Biochemist: Which surface of the target, a PBS lyase from Streptomycetaceae, does this 64-residue minibinder cover?

The target sequence is: MRASFIELARHDWAGLRCGCRESGAHLPETFTRLLEARSVEETVGYGLAGHLEEQSMLFQVAPHAVPVILAALAEDLPPFVRGHLLTMLWQLVTGESHLSESEAGEPELEEECCAAAREGIWLLYREAVSGDTETALDILEFVDPDTDRFEAFRSATAARAGKRLPRE

The starting binder is: MTADEIAEIIREYFVDKEFFSRRYEKFKAAGREKEFLRQMVKYLIELGKNVELMERVYEELKAL

Predicted structure:
Amino acid sequence: MRASFIELARHDWAGLRCGCRESGAHLPETFTRLLEARSVEETVGYGLAGHLEEQSMLFQVAPHAVPVILAALAEDLPPFVRGHLLTMLWQLVTGESHLSESEAGEPELEEECCAAAREGIWLLYREAVSGDTETALDILEFVDPDTDRFEAFRSATAARAGKRLPRE
Amino acid sequence: MTADEIAEIIREYFVDKEFFSRRYEKFKAAGREKEFLRQMVKYLIELGKNVELMERVYEELKAL
Repeated sequence: MRASFIELARHDWAGLRCGCRESGAHLPETFTRLLEARSVEETVGYGLAGHLEEQSMLFQVAPHAVPVILAALAEDLPPFVRGHLLTMLWQLVTGESHLSESEAGEPELEEECCAAAREGIWLLYREAVSGDTETALDILEFVDPDTDRFEAFRSATAARAGKRLPRE
Repeated sequence: MTADEIAEIIREYFVDKEFFSRRYEKFKAAGREKEFLRQMVKYLIELGKNVELMERVYEELKAL
């Protein structure tokens, strides 16, 4: 039993609005297929884009998906699954409520996503140190209110990675 | 290639082009335009939008 699947089962997806213009009732299957994929081909049709958000315009399901994403990131995932989850998490913490969600009384879904993402802050810092450093730091810049901590990790990882710019 | 030129190239692959441009300008004003473009190119690759072009654009972004 994986923590990501236990967390997935905790949400009433069918009662939440999804970007596909239907409820989130399909998200348990979408997440299951994505989290069990053993090749890129097995992920076709089970991406989170268009469901949690459209062009970073967030839907009600988005903040509910963040803890599932975090639980999954604590597991050993194929790089293509891990990459998809990190890319999506960046979209969720930097996005904005879709207009339809603002009109339905959910104008601050990105703040809810940030708050949920903070609960996994050390998972994200582990990713910054030993995984996809750039994406993890991009997320942490929006998520971590402790700017001294963030700058310390940004500086340390930059020094280890060396210079990005050529000498003139 | 400049960040602005890359933004114009990938903008055509988004449904709401004005929203894309507004978000780009917001990140650019904060000095984070490279981050925005990198993440949006990765997003387009995952959506399967002109992947060959997006991969070349991603290499251009590394040079910025």

Structural biologist: It covers a largely acidic patch of helices and loops. The binder's third helix runs past target H84, W90 and Q91 and the carboxylates D132, E134, D138 and E141. Its second helix and the preceding loop meet target Q55, M57 and E96. All the structures and outcomes here are computed, so real binding may differ.

Biochemist: The first trial is F19N, in binder helix 2, where the phenylalanine lies against target Q55, M57 and E96. What happens?

Structural biologist: Computed binding goes down sharply, and the start remains the current lead. The variant cannot be placed reliably on the target, so there are no contacts to explain the drop.

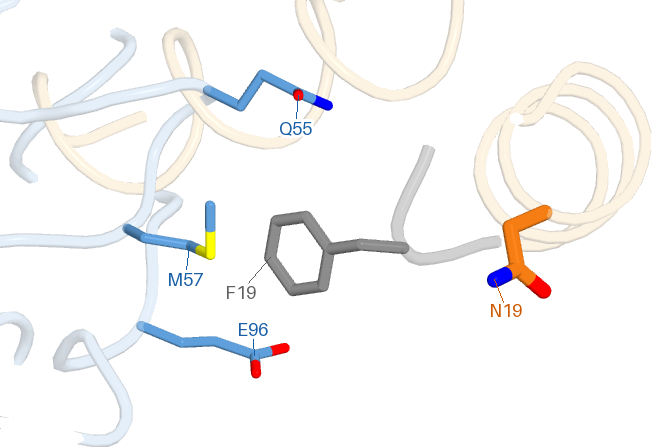
F19N overlaid on the starting pose, with the old side chain gray, the new one orange and target Q55, M57 and E96 blue. The close-ups each come from a single predicted structure, whose polar contacts are dashed; the text goes by what most predictions agree on, which may be fewer bonds.

Biochemist: In helix 3, binder Y43 touches target A49, E53 and Q91, and hydrogen-bonds to E53 and the Q55 backbone. What about Y43W?

Structural biologist: It is predicted to be strongly deleterious. Tryptophan rests against target A49, H84, T87, M88 and Q91 but makes neither hydrogen bond. A larger ring apparently cannot make up for the tyrosine hydroxyl.

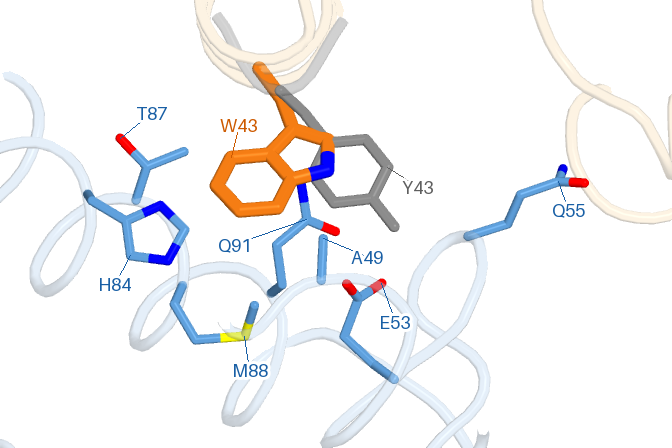
Y43W among target A49, E53, Q55, H84, T87, M88 and Q91.

Biochemist: M40Q changes a helix 3 methionine that leans on target W90. How does it fare?

Structural biologist: Computed binding goes up, and this becomes the current lead. Q40 hydrogen-bonds to target Q91, which suggests that an amide of similar length suits this partly polar spot better than a thioether.

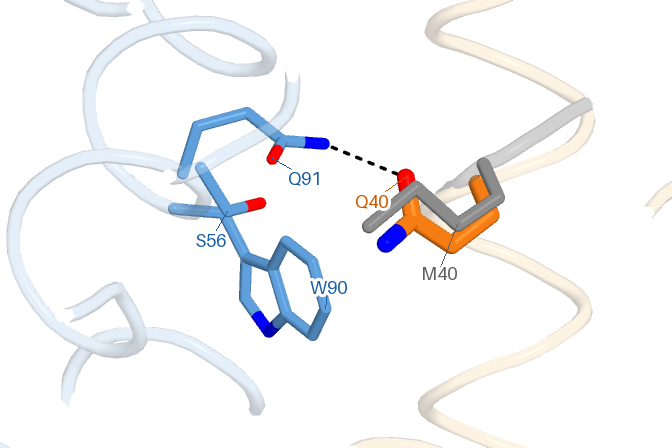
M40Q with target S56, W90 and Q91.

Biochemist: And Y58K, in helix 4, where the tyrosine hydrogen-bonds to target E134?

Structural biologist: That is predicted to be neutral, so Y58 stays. Lysine finds no lasting partner despite the nearby acid, and the original bond seems to contribute little.

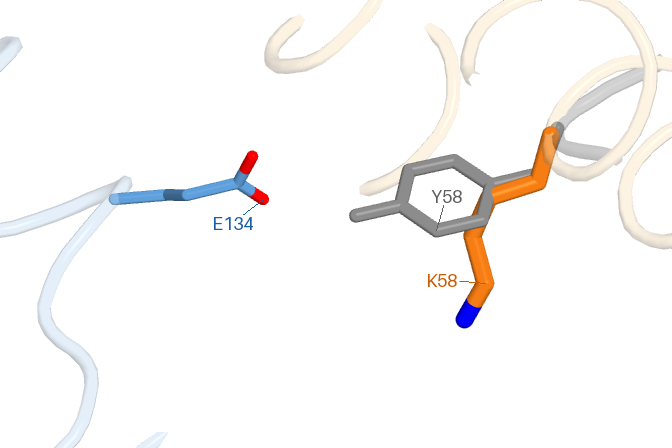
Y58K near target E134.

Biochemist: Binder Y13, in helix 1, hydrogen-bonds through its backbone to target Q55. What does Y13T do?

Structural biologist: It lowers computed binding. Threonine has no stable target contact, and the backbone bond from binder V15 to Q55 also disappears. The tyrosine may help hold this stretch of backbone in position.

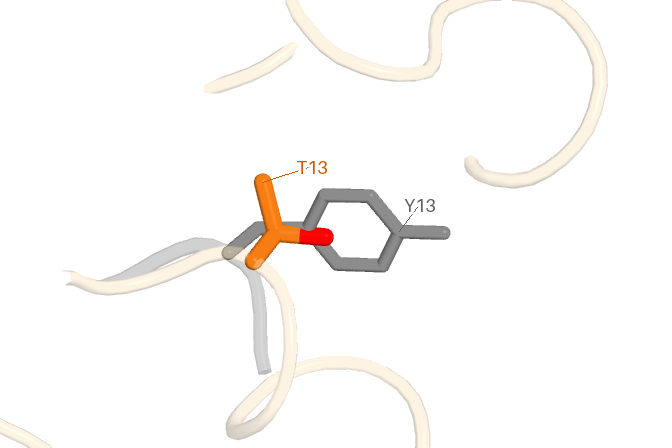
Y13T in the binder, with no target residue close enough to be drawn.

Biochemist: Next door, binder loop residue F14 sits against target Q55. What comes of F14G?

Structural biologist: A large fall in computed binding. Glycine only grazes Q55, and binder Q40 loses its bond to target Q91. Removing the ring probably costs packing while making the loop more flexible.

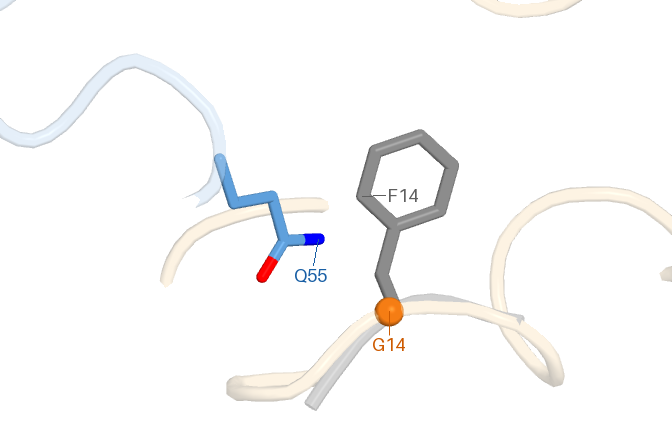
F14G beside target Q55.

Biochemist: How about E46L? In the current lead, that helix 3 glutamate contacts target H84 and T87.

Structural biologist: The mutation is predicted to be beneficial and joins M40Q in the current lead. Leucine touches the same residues, so the likely advantage is covering them with a nonpolar side chain, which avoids partly burying a charge.

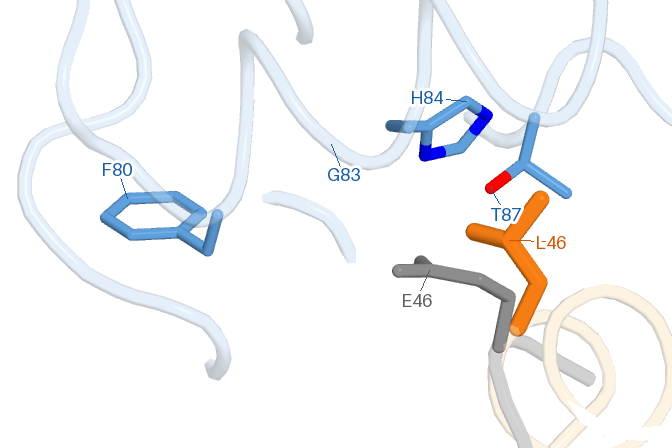
E46L with target F80, G83, H84 and T87.

Biochemist: E35R reverses a charge in helix 3. The glutamate hydrogen-bonds to target W90, touches D138 and lies near the like charges of D138 and E141. What follows?

Structural biologist: Computed binding hardly moves, and E35 is retained. Arginine contacts D138 and forms a salt bridge with E141, but it also approaches target R154. It may simply exchange one repulsion for another.

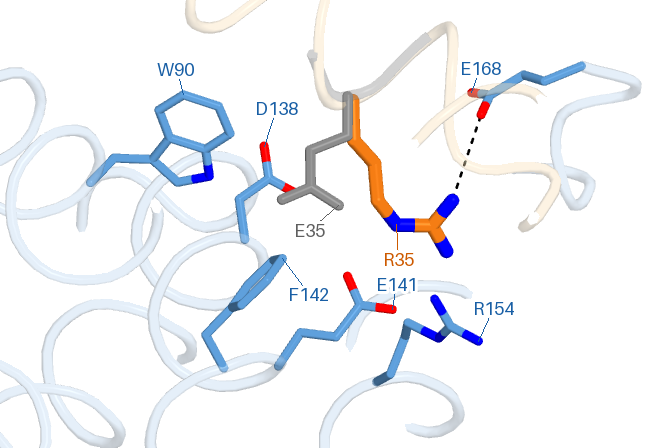
E35R amid target W90, D138, E141 and R154.

Biochemist: A turn along, binder Q39 touches target W90 and T135 and hydrogen-bonds to T135 and D138. What is expected of Q39R?

Structural biologist: It is predicted to be neutral and is not carried forward. Arginine keeps the T135 bond and forms salt bridges with target E134 and D138. Meanwhile binder K42 loses its links to target D132 and T135, so gains and losses plausibly cancel.

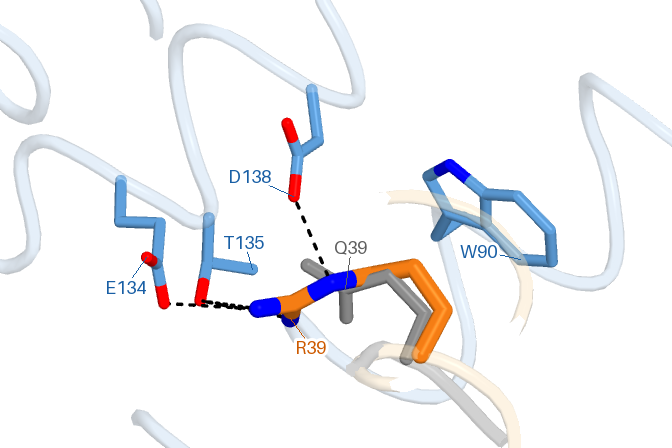
Q39R facing target W90, E134, T135 and D138.

Biochemist: What does F19W do at the position lying on target Q55, M57 and E96?

Structural biologist: It leaves computed binding about level, so F19 stays. Tryptophan keeps those contacts and adds a hydrogen bond to the Q55 backbone, perhaps offset by the lost salt bridge between binder R22 and target E96.

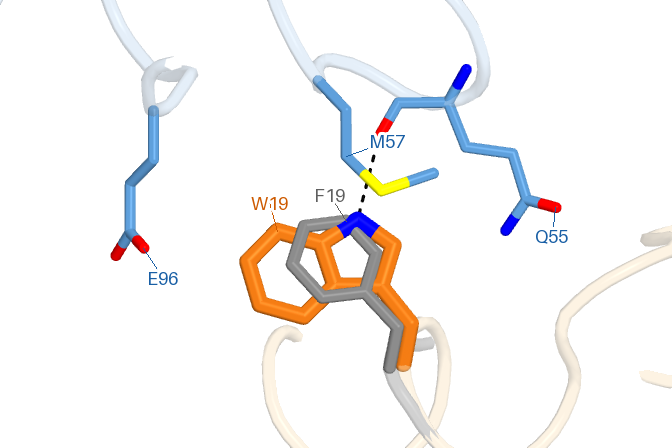
F19W with target Q55, M57 and E96.

Biochemist: Y43T replaces the tyrosine that bonds to target E53 and the Q55 backbone and also touches A49 and Q91. What is the result?

Structural biologist: Computed binding drops steeply. Threonine hydrogen-bonds to target Q91 but makes none of the other contacts. Together with Y43W, this suggests that the site needs both the ring's reach and the hydroxyl at its tip.

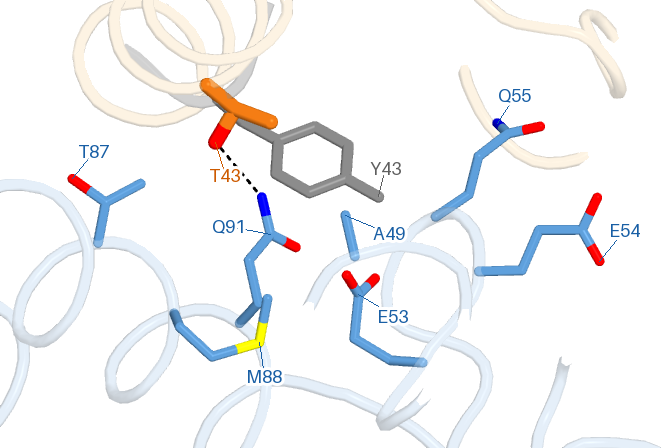
Y43T among target A49, E53, Q55 and Q91.

Biochemist: Binder R38, in helix 3, forms salt bridges with target E134 and D138. How does R38Y compare?

Structural biologist: It is predicted to be deleterious. Tyrosine hydrogen-bonds to E134, but both salt bridges are gone. An uncharged hydroxyl is probably a poorer match for these neighboring carboxylates.

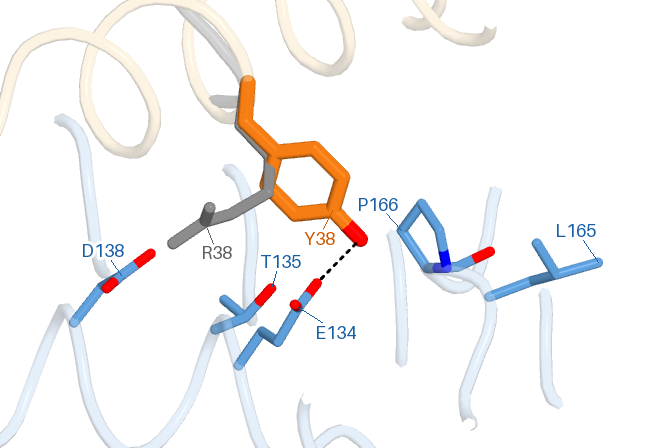
R38Y near target E134, T135 and D138.

Biochemist: And D16Y, in the binder loop, where the aspartate's backbone bonds to target Q55?

Structural biologist: The prediction is neutral, and D16 remains. Tyrosine preserves that bond, adds one to target E54 and lies against E54, Q55 and M57. Binder Q40 loses its bond to target Q91, though, which might offset the added contact.

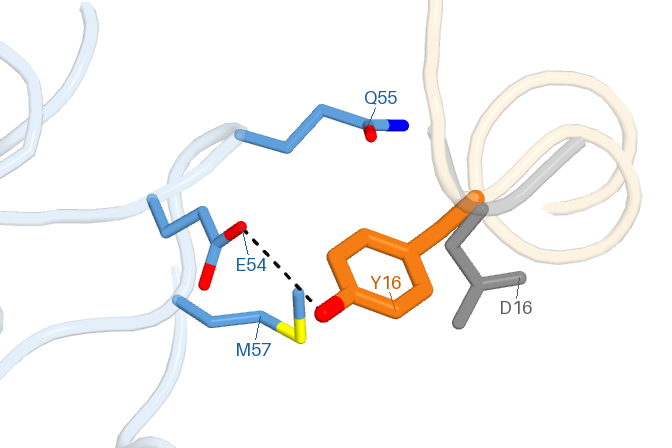
D16Y beside target E54, Q55 and M57.

Biochemist: In helix 2, binder R23 hydrogen-bonds to target S56 and T94, including the T94 backbone. What happens with R23H?

Structural biologist: Computed binding is essentially unchanged, as is the current lead. Histidine only brushes target S56, T94 and G95. Binder V15 gains packing and a backbone bond with target Q55, which may compensate.

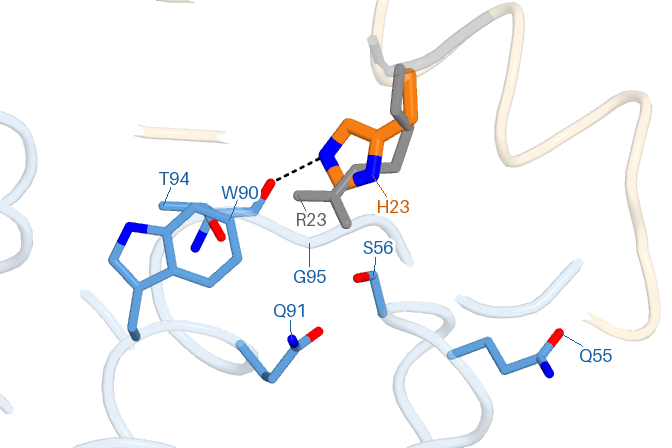
R23H with target S56, T94 and G95.

Biochemist: L46T alters the leucine now covering target H84 and T87. Where does that leave things?

Structural biologist: Far lower in computed binding. Threonine still touches H84 but no longer T87. Both glutamate and leucine span the pair, so side-chain reach seems to matter here.

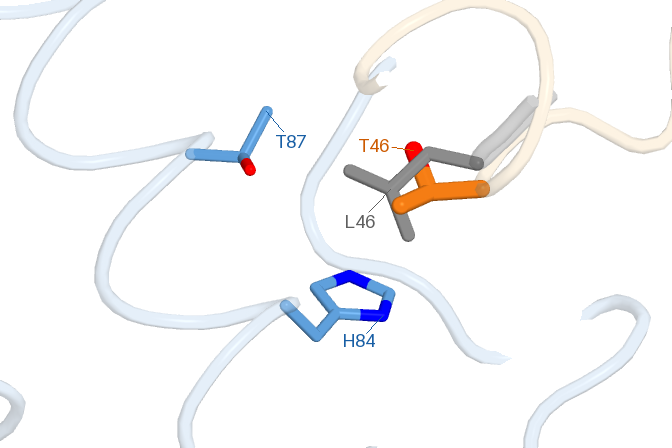
L46T next to target H84 and T87.

Biochemist: Binder R32, in helix 3, lies against target E141 and F142 and makes a salt bridge with E141. What about R32L?

Structural biologist: Computed binding rises, making R32L/M40Q/E46L the current lead. Leucine touches both residues without the salt bridge, and binder F36 now meets target W90, although some other contacts lapse, including binder E35's bond to W90. A better nonpolar fit around F142 and W90 is a plausible reason.

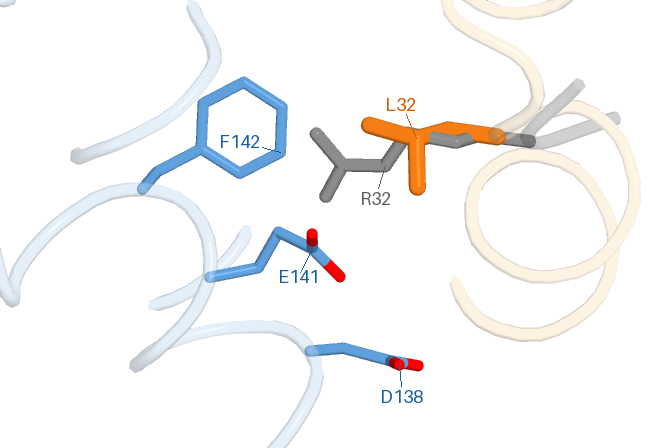
R32L with target D138, E141 and F142.

Biochemist: Binder E35 still touches target D138 and sits near E141. What does E35W do?

Structural biologist: It is predicted to be highly deleterious. Tryptophan contacts D138, but binder L32 comes away from target E141 and F142, and binder F27 from target T94. Since flexible arginine is tolerated, the rigid bulk probably disrupts neighboring packing.

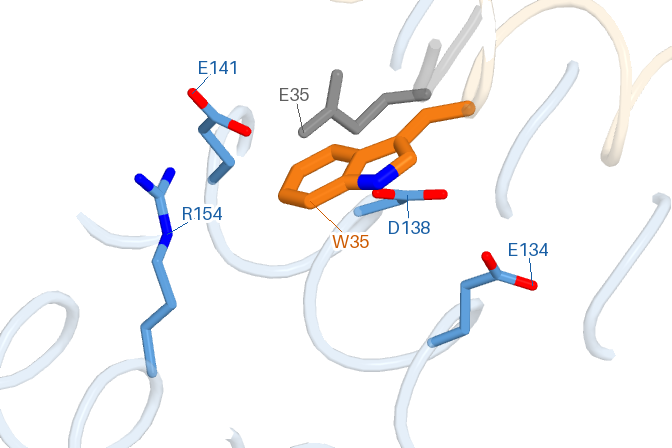
E35W amid target E134, D138, E141 and R154.

Biochemist: K42L replaces the helix 3 lysine that pairs with target D132 and hydrogen-bonds to T135. How does it do?

Structural biologist: Computed binding holds steady, and the mutation is not kept. Leucine gives up both polar links and touches target L165, so nonpolar contact may stand in for them.

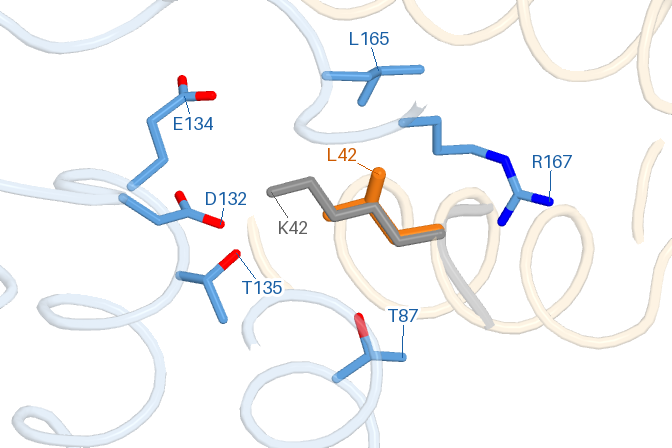
K42L near target D132, T135 and L165.

Biochemist: And F19S, where the phenylalanine still rests on target Q55, M57 and E96?

Structural biologist: It is predicted to be neutral, leaving F19 in place. Serine scarcely reaches Q55 and M57, while binder K26 gains a salt bridge with E96 and binder V15 a backbone bond to Q55, possibly compensating. The contacts do not explain why asparagine fares so much worse, though that trial uses the starting binder.

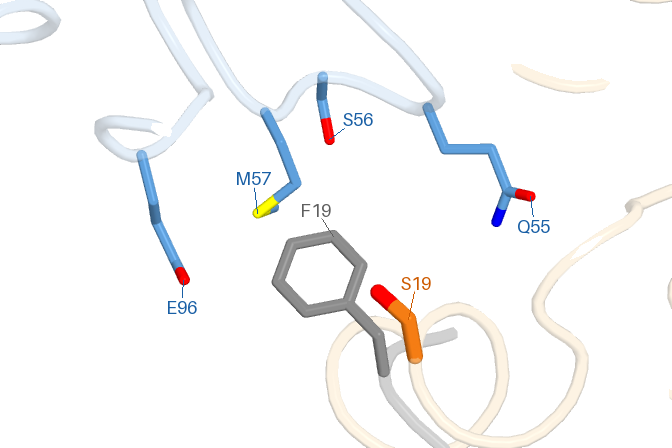
F19S with target Q55, S56, M57 and E96.

Biochemist: Which design comes out best overall?

Structural biologist: R32L/M40Q/E46L, with computed binding far above the start and a confidently predicted interface. Its sequence is: MTADEIAEIIREYFVDKEFFSRRYEKFKAAGLEKEFLRQQVKYLILLGKNVELMERVYEELKAL

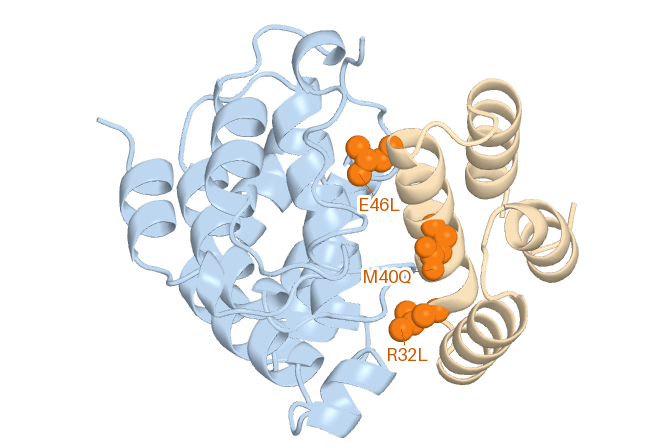
The whole complex, with the target pale blue, the binder pale orange and the R32L/M40Q/E46L side chains as orange spheres.

Biochemist: So what does this target want from a binder?

Structural biologist: The predictions favor an interface built on binder helix 3. Tyrosine at 43 reaches target E53 and the Q55 backbone, glutamine at 40 faces target Q91, and arginine at 38 pairs with target E134 and D138. Leucines flank these, at 32 against target F142 and at 46 across target H84 and T87. Outside that helix, binder Y13 and F14 are favored near target Q55.

Binder positions 16, 23, 39, 42 and 58 each tolerate the one replacement tried, and extra positive charge brings no predicted gain at 35, 39 or 58 despite the acidic surface. Position 19 accepts tryptophan or serine in the backgrounds tried. The predictions argue against asparagine at 19, threonine at 13, 43 or 46, glycine at 14, tyrosine at 38, and tryptophan at 35 or 43.